# Design review: an antibody Fv against an MmcQ/YjbR family protein

The target is an MmcQ/YjbR family DNA-binding protein from Opitutaceae, and the sequence used here may be a single domain of it.

Target sequence: MAATLTLVRRLALALPEVTERLCHGTPTFYVRKKLMLRMWEDGETLVCKLPMELRDTLIDEAPDVFSTTDHYRDYPTVLINLNAVSPSVLATRITAAWREVAPAKLVAQHPTLST

Starting Fv: VH: QVQLQESGPGLVAPSQSLSITCTVSGFSLTSSVVNWVRQPPGKGLEWLGMIRYDGSTAYNSALKSRLSISKDNSKSQVFLKMNSLHTDDTARYYCARSTDKGMAYWGQGTTVTVSS VL: DIVLTQSPASLSASVGETVTITCRASGNIYNAVAWYQQKQGKSPQLLVYYAFLLADGVPSRFSGSGSGTQYSLKINSLQPDDFGSYYCQHALRYKTFGGGTKLEIK

Computed backbone of the complex, before any changes:
């Protein structure tokens, strides 16, 4: 089953202190003012924070699901194709983006979300 | 549906080269990663290398100088070649398809014995 | 290269017990960990990917956990069909396997 913006919102906004606002006209998700996720204008591509090492592995394994562009090459982000990603993998990636971006004290307060 | 089948020589002499063919069905080699893994008798699994959808490869660093992986997309075949065989290369050789969900699909493997 | 150290190397347990197998990485692998079961004479079967997601058809008595460099596979209510070998594997850049754990049912 393909993922949607509705699923992205449900997963992201369930995480502690995550908020949504528009950034240049697209839905963008923050934890304590730090960007963790951004929708592209196509409504089908999600920009998601993660370590570059994991990005390269995910792209190698599933290029239909994960990609990057020259613009994002030097940023710790991956592009997720919402039409191809499974809901469980999407949930895992969104929670990991929160962990990557959130302050260490906030992450420590929610140990069940750190796995 | 998704299937992989290895075909190899069975018995090979030391110092010779090993060639194994993995024939796949139910998926396209232009959108998948195929891995080679071996298991010596009574021992653990050892990853040998992979070939990606675009033909690029990666190899186990300890074996890299002796390994070559290639494919023929139109024949749905992946090839493993290993040079300068040793008796320690005796093992069951597997091909396996991986995705972002791990190596979920394995062939049944083919045994290669390196002996005089 | 990241080295995986799997423990214990062998384990005996009774039906109905809970067992835990661990996998330690020499560096952070960002939950890019899979676990495999191999029954005697058969090909490996994927149990867990991305440290804690169950592969299709795997019973919920199997679970994975961990983060950073420390990962575990847990089997609740051990069944006779669960004996065999278990391998962890990381997928970060290369696909290194742990040394394996042989699980024998008492």
């Amino acid at each position: 089953m393909a993922a949607t913006l509705t699923l992205v919102r449900r997963l992201a906004l369930a995480l502690p202190e995550v908020t949504e606002r528009l950034c240049h006209g697209t839905p963008t998700f923050y934890v304590r003012k730090k960007l963790m996720l951004r929708m592209w204008e196509d409504g089908e591509t999600l920009v998601c924070k993660l370590p570059m090492e994991l990005r390269d592995t995910l792209i190698d394994e599933a290029p239909d699901v994960f990609s990057t562009t020259d613009h994002y090459r030097d940023y710790p982000t991956v592009l997720i194709n919402l039409n191809a990603v499974s809901p469980s993998v999407l949930a895992t990636r969104i929670t990991a983006a929160w962990r990557e971006v959130a302050p260490a004290k906030l992450v420590a307060q929610h140990p069940t979300l750190s796995t | 549906q998704v299937q992989l089948q290895e075909s190899g020589p069975g018995l090979v002499a030391p110092s010779q080269s090993l060639s194994i063919t993995c024939t796949v069905s139910g998926f396209s080699l232009t959108s998948s990663v195929v891995n080679w893994v071996r298991q010596p008798p009574g021992k653990g699994l050892e990853w040998l290398g992979m070939i990606r959808y675009d033909g690029s490869t990666a190899y186990n660093s300890a074996l890299k100088s002796r390994l070559s992986i290639s494919k023929d997309n139109s024949k749905s075949q992946v090839f493993l070649k290993m040079n300068s065989l040793h008796t320690d290369d005796t093992a069951r050789y597997y091909c396996a398809r991986s995705t972002d969900k791990g190596m979920a699909y394995w062939g049944q493997g083919t045994t290669v014995t390196v002996s005089s | 290269d990241i080295v995986l150290t799997q423990s214990p190397a062998s384990l005996s347990a009774s039906v109905g017990e809970t067992v835990t197998i661990t996998c330690r990485a020499s560096g952070n692998i960002y939950n890019a960990v899979a676990w495999y079961q191999q029954k005697q004479g058969k090909s490996p079967q994927l149990l867990v990917y991305y440290a804690f997601l169950l592969a299709d058809g795997v019973p919920s008595r199997f679970s994975g956990s961990g983060s950073g460099t420390q990962y575990s596979l847990k089997i609740n209510s051990l069944q006779p069909d669960d004996f065999g070998s278990y391998y962890c594997q990381h997928a970060l850049r290369y696909k290194t396997f742990g040394g394996g754990t042989k699980l024998e049912i008492k």

The site spans a partly acidic stretch of helix and loop from Pro51 to Phe66, a second stretch from Ala84 to Thr92, and the C-terminal tail. Binder residues carry H: for the heavy chain or L: for the light chain, and target residues have no prefix. Numbering is sequential along each chain and follows no antibody scheme.

All structures and binding outcomes here are computed predictions, and none comes from an assay. Each candidate is compared with its parent, the best design up to that point.

## 1. L:Y30E

L:Tyr30, in CDR-L1, rests against Pro51 and Leu54. On the matter of L:Y30E, predicted binding suffers badly, and the parent stays.

The candidate has no reliable pose from which to read contacts. Glutamate probably fails to replace the ring's cover of these nonpolar residues, and it brings a negative charge near Glu53.

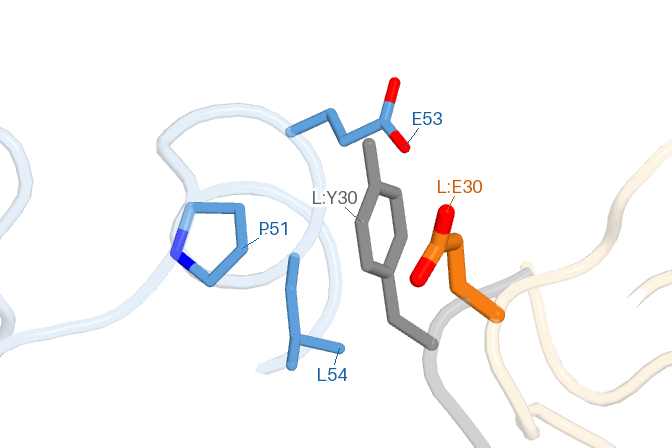
L:Y30E beside Pro51, Glu53 and Leu54, with the old side chain in gray, the new one in orange and target residues in blue. In every panel, a dashed line is a polar contact in that particular model; the text follows the consensus of the predictions, so the two can differ.

## 2. H:S98E

H:Ser98, in CDR-H3, hydrogen-bonds to Glu61. Under H:S98E, the computed affinity drops sharply, so the mutation is discarded.

The binder cannot be placed with confidence. A small hydroxyl can donate a hydrogen bond to a carboxylate, whereas a longer, acidic side chain would be expected to crowd and repel it.

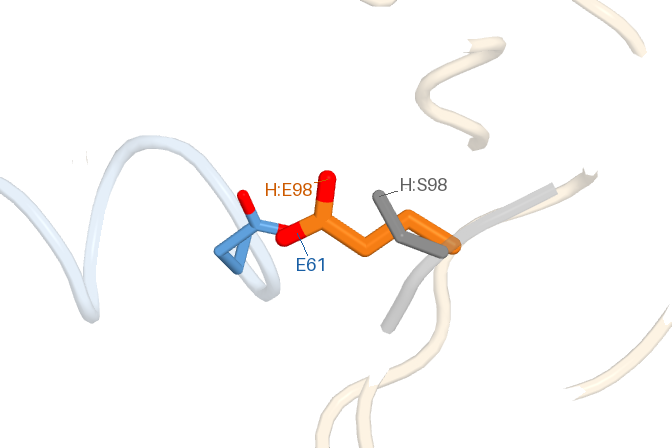
H:S98E laid onto the earlier design's pose, with Glu61.

## 3. H:V33H + L:Y50W

H:Val33, in CDR-H1, only grazes Asp60 and Glu61, and L:Tyr50, in CDR-L2, has no consistent target contact. The H:V33H + L:Y50W variant is predicted to be a weaker binder than its parent, and neither mutation is kept.

The pose is again uncertain. Both replacements are larger than the originals, so crowding is plausible, but either could be responsible.

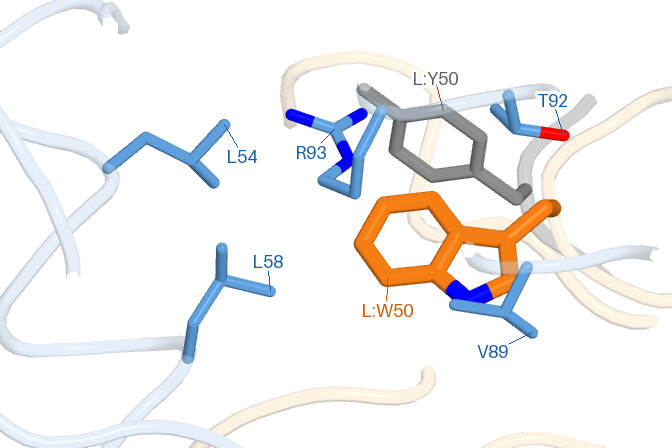
L:Y50W with the target's Leu54, Leu58, Val89, Thr92 and Arg93.

## 4. L:A91N

L:Ala91, in CDR-L3, makes slight contact with Thr57. My read on L:A91N is a predicted gain in affinity, and the candidate becomes the parent.

L:Asn91 hydrogen-bonds to Thr57 through its backbone. Alanine has the same backbone groups, so the new side chain may act indirectly, by adjusting how the loop sits against the helix.

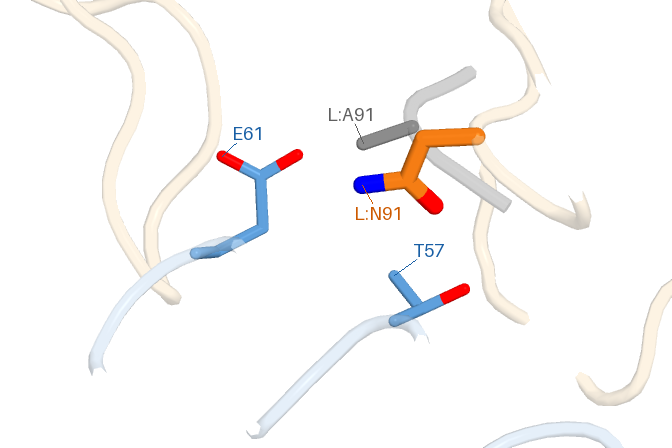
L:A91N with Thr57 and Glu61.

## 5. H:R52W + L:Y30E

H:Arg52, in CDR-H2, lies against Asp60 and forms a salt bridge with it. L:Tyr30 now touches Pro51 and Glu53 and hydrogen-bonds to the latter. With H:R52W + L:Y30E, modelled binding deteriorates severely, and the parent is retained.

No dependable pose emerges. Tryptophan cannot make the salt bridge, but L:Y30E has already caused a large predicted loss by itself, so the cost of removing the arginine is unknown.

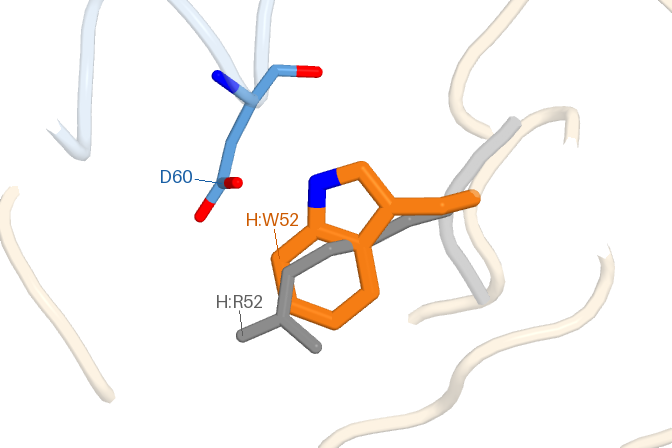
H:R52W laid onto the earlier design's pose, with Asp60.

## 6. H:S32Y

H:Ser32, in CDR-H1, has no stable contact with the target. Under H:S32Y, predicted affinity rises steeply, making this the new parent.

The tyrosine makes no stable contact either. Elsewhere, L:Arg93 gains a salt bridge with Glu53, while L:Asn91 loses its backbone bond to Thr57. The ring may influence loop shape or the docking angle, but the contacts do not explain a gain this large.

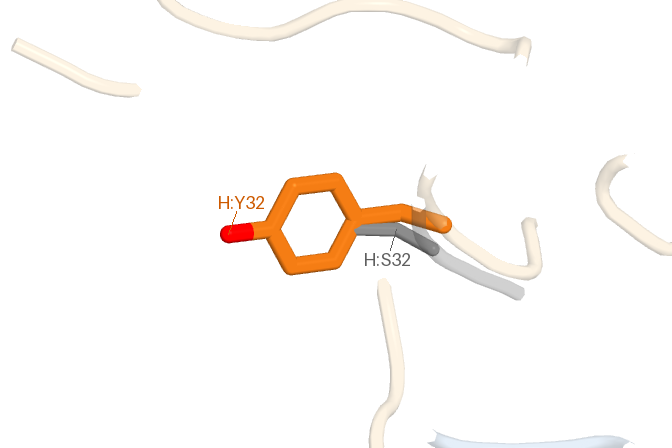
H:S32Y, with no target residue near enough to be drawn.

## 7. H:Y53S + H:D100N

H:Tyr53, in CDR-H2, covers Asp60 and Pro63, and H:Asp100, in CDR-H3, sits against Ala62 and Phe66. The H:Y53S + H:D100N variant is computed to bind far more weakly than the parent and is set aside.

Its placement is too uncertain to interpret. The pair removes both a ring and a negative charge, and their effects cannot be separated.

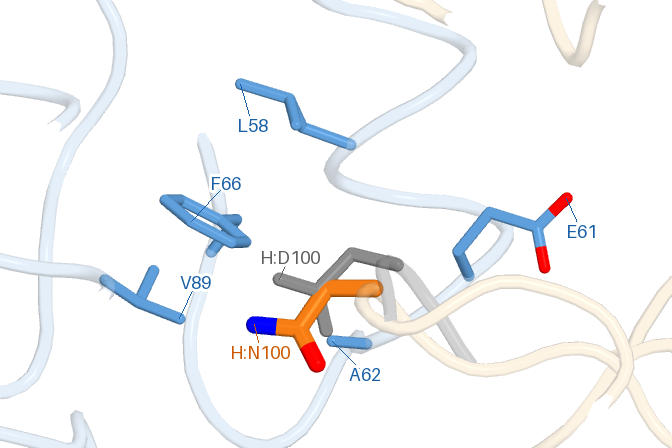
H:D100N with Leu58, Glu61, Ala62, Phe66 and Val89.

## 8. H:T99H + L:K95R

H:Thr99, in CDR-H3, brushes Glu61, while L:Lys95, in CDR-L3, forms a salt bridge with it. I read H:T99H + L:K95R as a predicted loss of affinity, and the parent stands.

H:His99 meets Ala62 and hydrogen-bonds to Asp64, and L:Arg95 preserves the salt bridge. However, H:Tyr53 leaves Asp60, and H:Asp100 leaves Ala62 and Phe66. The larger side chains may win local contacts at the cost of their neighbors' fit, though neither can be singled out.

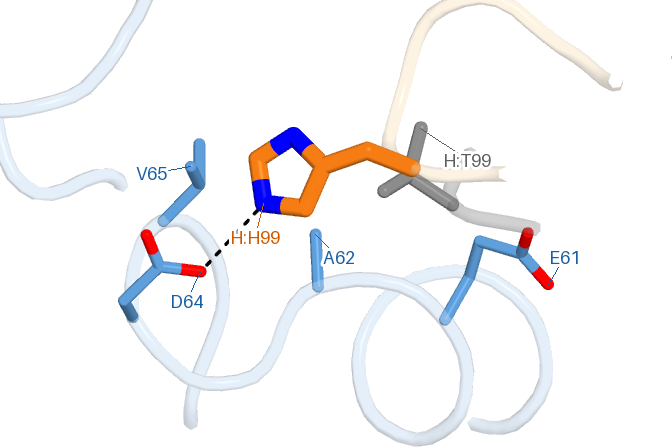
H:T99H with Glu61, Ala62, Asp64 and Val65.

## 9. H:Y53N + L:N91S

H:Tyr53 still covers Asp60 and Pro63, while L:Asn91 is only lightly in touch with Thr57 and Glu61. With H:Y53N + L:N91S, predicted binding improves, and both mutations are carried forward.

H:Asn53 keeps the Pro63 contact, and L:Ser91 restores the backbone bond to Thr57. The heavy chain's contacts shift: H:Tyr32 reaches Asp64, H:Met50 reaches Asp60, and H:Val33 trades Glu61 for Pro63, while H:Asp100 gives up Ala62 and Phe66.

The smaller side chains may let the Fv settle differently. A ring at H:53 appears dispensable, which suggests that its removal may not be the whole explanation for candidate 7.

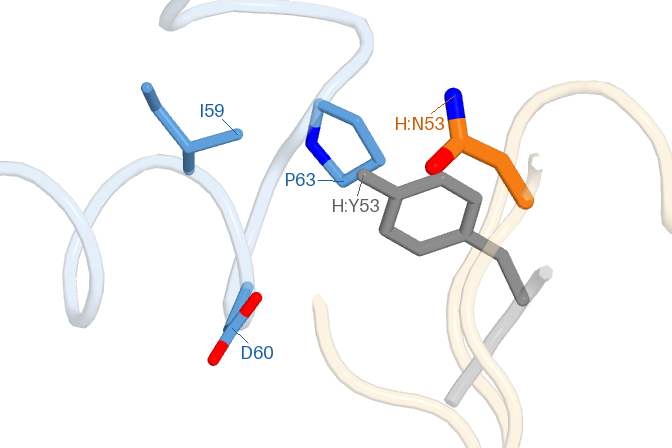
H:Y53N with Ile59, Asp60 and Pro63.

## 10. H:D100E + L:Y49L

H:Asp100 now lies against Val65 and Val89 and hydrogen-bonds to the Ser86 backbone. The framework residue L:Tyr49 skims Ser88 and Val89. Under H:D100E + L:Y49L, modelled affinity moves upward, and the candidate replaces the parent.

H:Glu100 keeps the aspartate's contacts, extends to Val85 and adds a hydrogen bond to the Ser86 side chain. L:Leu49 has no lasting target contact, but H:Lys101 and L:Leu53 both reach Val89. Glutamate's extra methylene plausibly suits this patch of valines and polar donors, although the leucine may also help by making room.

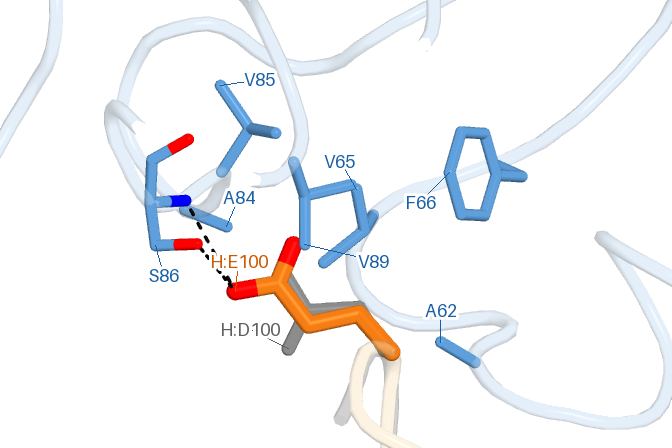
H:D100E with Val65, Val85, Ser86, Val89 and nearby target residues.

## 11. L:Y50F

In this parent, L:Tyr50 nestles against Leu58, Val89 and Thr92. The L:Y50F variant is predicted to be neither stronger nor weaker, so tyrosine stays.

Phenylalanine touches the same residues, suggesting that the hydroxyl adds little on this mostly nonpolar surface.

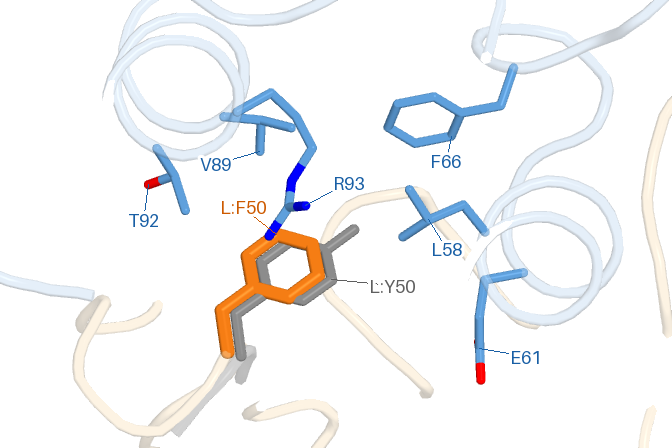
L:Y50F with Leu58, Val89, Thr92 and nearby target residues.

## 12. H:V33T + L:F52D

H:Val33 rests on Pro63, and L:Phe52, in CDR-L2, rests on the C-terminal Thr115. My read on H:V33T + L:F52D is a computed gain in affinity, and both mutations enter the parent.

H:Thr33, similar in size to valine, hydrogen-bonds to the Asp60 backbone. L:Asp52 stays against Thr115 and adds a hydrogen bond to it. H:Tyr32 loses Asp64, and H:Lys101 loses Val89. Each mutation puts a polar group beside an available partner, which may explain the gain, but their shares are unknown.

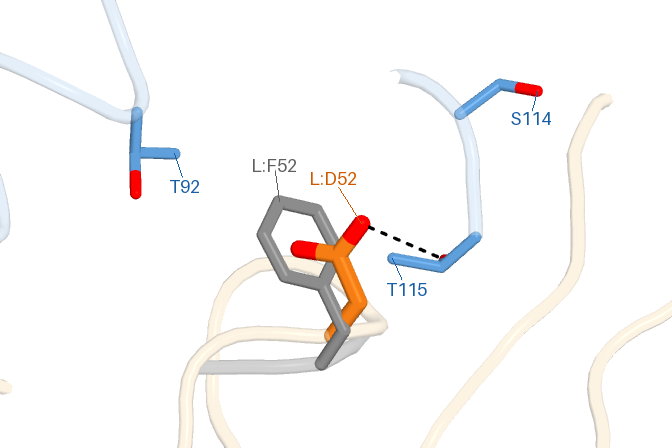
L:F52D with Thr92, Ser114 and Thr115.

## 13. L:Y50Q

L:Tyr50 remains against Leu58, Val89 and Thr92. On the matter of L:Y50Q, predicted binding is essentially unaffected, and the parent is unchanged.

Glutamine gives up those contacts and hydrogen-bonds to the target's Arg93, while L:Asp52 loses its bond to Thr115. The new polar interaction may offset the losses. In either case, the position does not appear to need a ring.

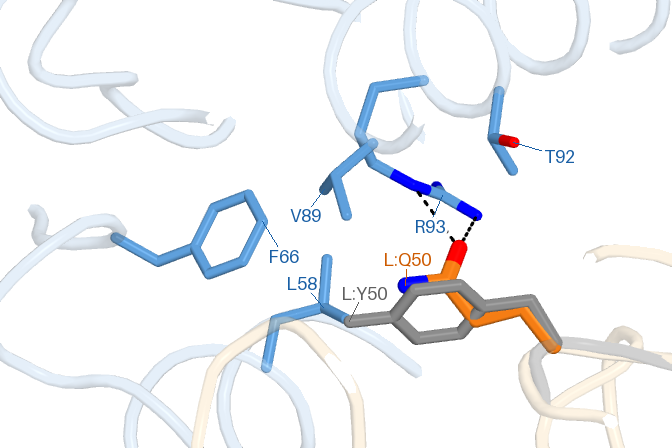
L:Y50Q with the target's Leu58, Phe66, Val89, Thr92 and Arg93.

## 14. L:Y50F

The phenylalanine mutation returns on the current parent, where L:Tyr50 has the same neighbors, Leu58, Val89 and Thr92. Under L:Y50F, computed affinity hardly moves, and tyrosine is retained.

The ring's contacts are preserved, as in candidate 11, so the hydroxyl looks dispensable in both backgrounds.

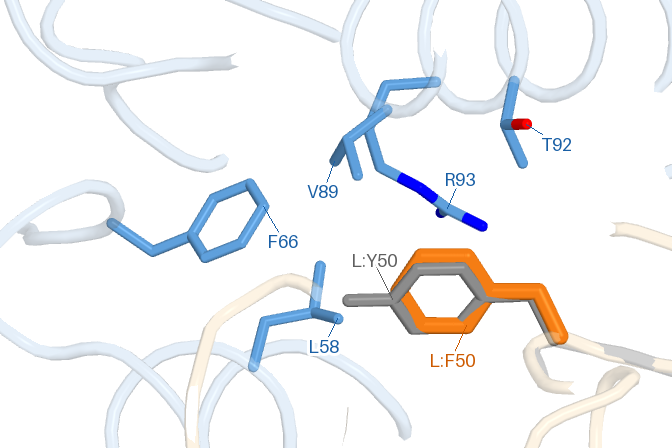
L:Y50F with the target's Leu58, Phe66, Val89, Thr92 and Arg93.

## 15. L:K95T

L:Lys95 holds its salt bridge with Glu61. The L:K95T variant is predicted to be the weaker binder and is not adopted.

Threonine makes no persistent target contact. H:Lys101 regains Val89, and L:Asp52 loses its bond to Thr115. The likeliest cause is the missing salt bridge, since threonine has neither the reach nor the charge of lysine.

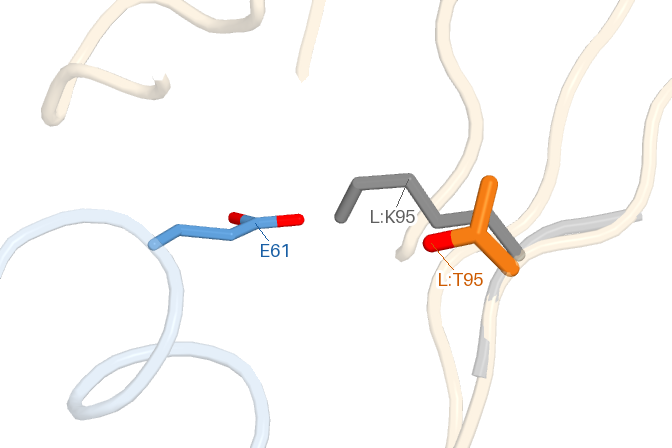
L:K95T with Glu61.

## The resulting design

Candidate 12 is the best design overall. It differs from the start by H:S32Y + H:V33T + H:Y53N + H:D100E + L:Y49L + L:F52D + L:A91S. Its predicted binding is much stronger than that of the starting Fv, and its interface is modelled with confidence.

Final Fv: VH: QVQLQESGPGLVAPSQSLSITCTVSGFSLTSYTVNWVRQPPGKGLEWLGMIRNDGSTAYNSALKSRLSISKDNSKSQVFLKMNSLHTDDTARYYCARSTEKGMAYWGQGTTVTVSS VL: DIVLTQSPASLSASVGETVTITCRASGNIYNAVAWYQQKQGKSPQLLVLYADLLADGVPSRFSGSGSGTQYSLKINSLQPDDFGSYYCQHSLRYKTFGGGTKLEIK

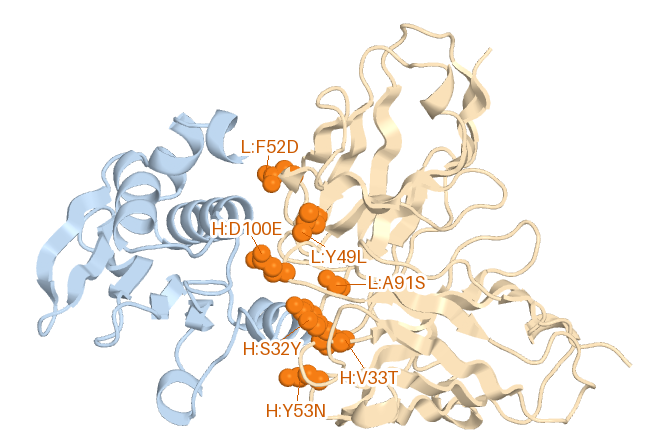
The whole final complex, with the target in pale blue, the binder in pale orange and side chains that differ from the start as orange spheres.

## What this target wants

The predictions favor positive charges and hydrogen-bond donors around Asp60 and Glu61. Glu61 pairs with L:Lys95 and the small hydroxyl of H:Ser98, both supported by single mutations. Asp60 meets H:Arg52, H:Met50 and, through its backbone, H:Thr33, though none of these is tested alone.

Along the same helix, they favor L:Tyr30 over glutamate beside Pro51 and Glu53. The modelled interface also has nonpolar L:Leu92 on Leu54 and the backbones of L:Ser91 and L:Arg93 bonded to Thr57. Tyrosine at H:32 gives the largest predicted step, despite having no direct contact in the final design.

Toward the edges, the favored side chains are polar: H:Asn53 on Pro63, H:Glu100 reaching Ser86 among the valines, and L:Asp52 at Thr115. All arrive in paired mutations, so their individual value is uncertain. L:50 is tolerant, with tyrosine, phenylalanine and glutamine predicted to do about equally well.

The predictions argue most clearly against glutamate at L:30 or H:98, where it faces the target's own acids, and against a short, neutral side chain at L:95. More tentatively, they disfavor the bulkier pairs H:V33H + L:Y50W and H:T99H + L:K95R, as well as H:Y53S + H:D100N.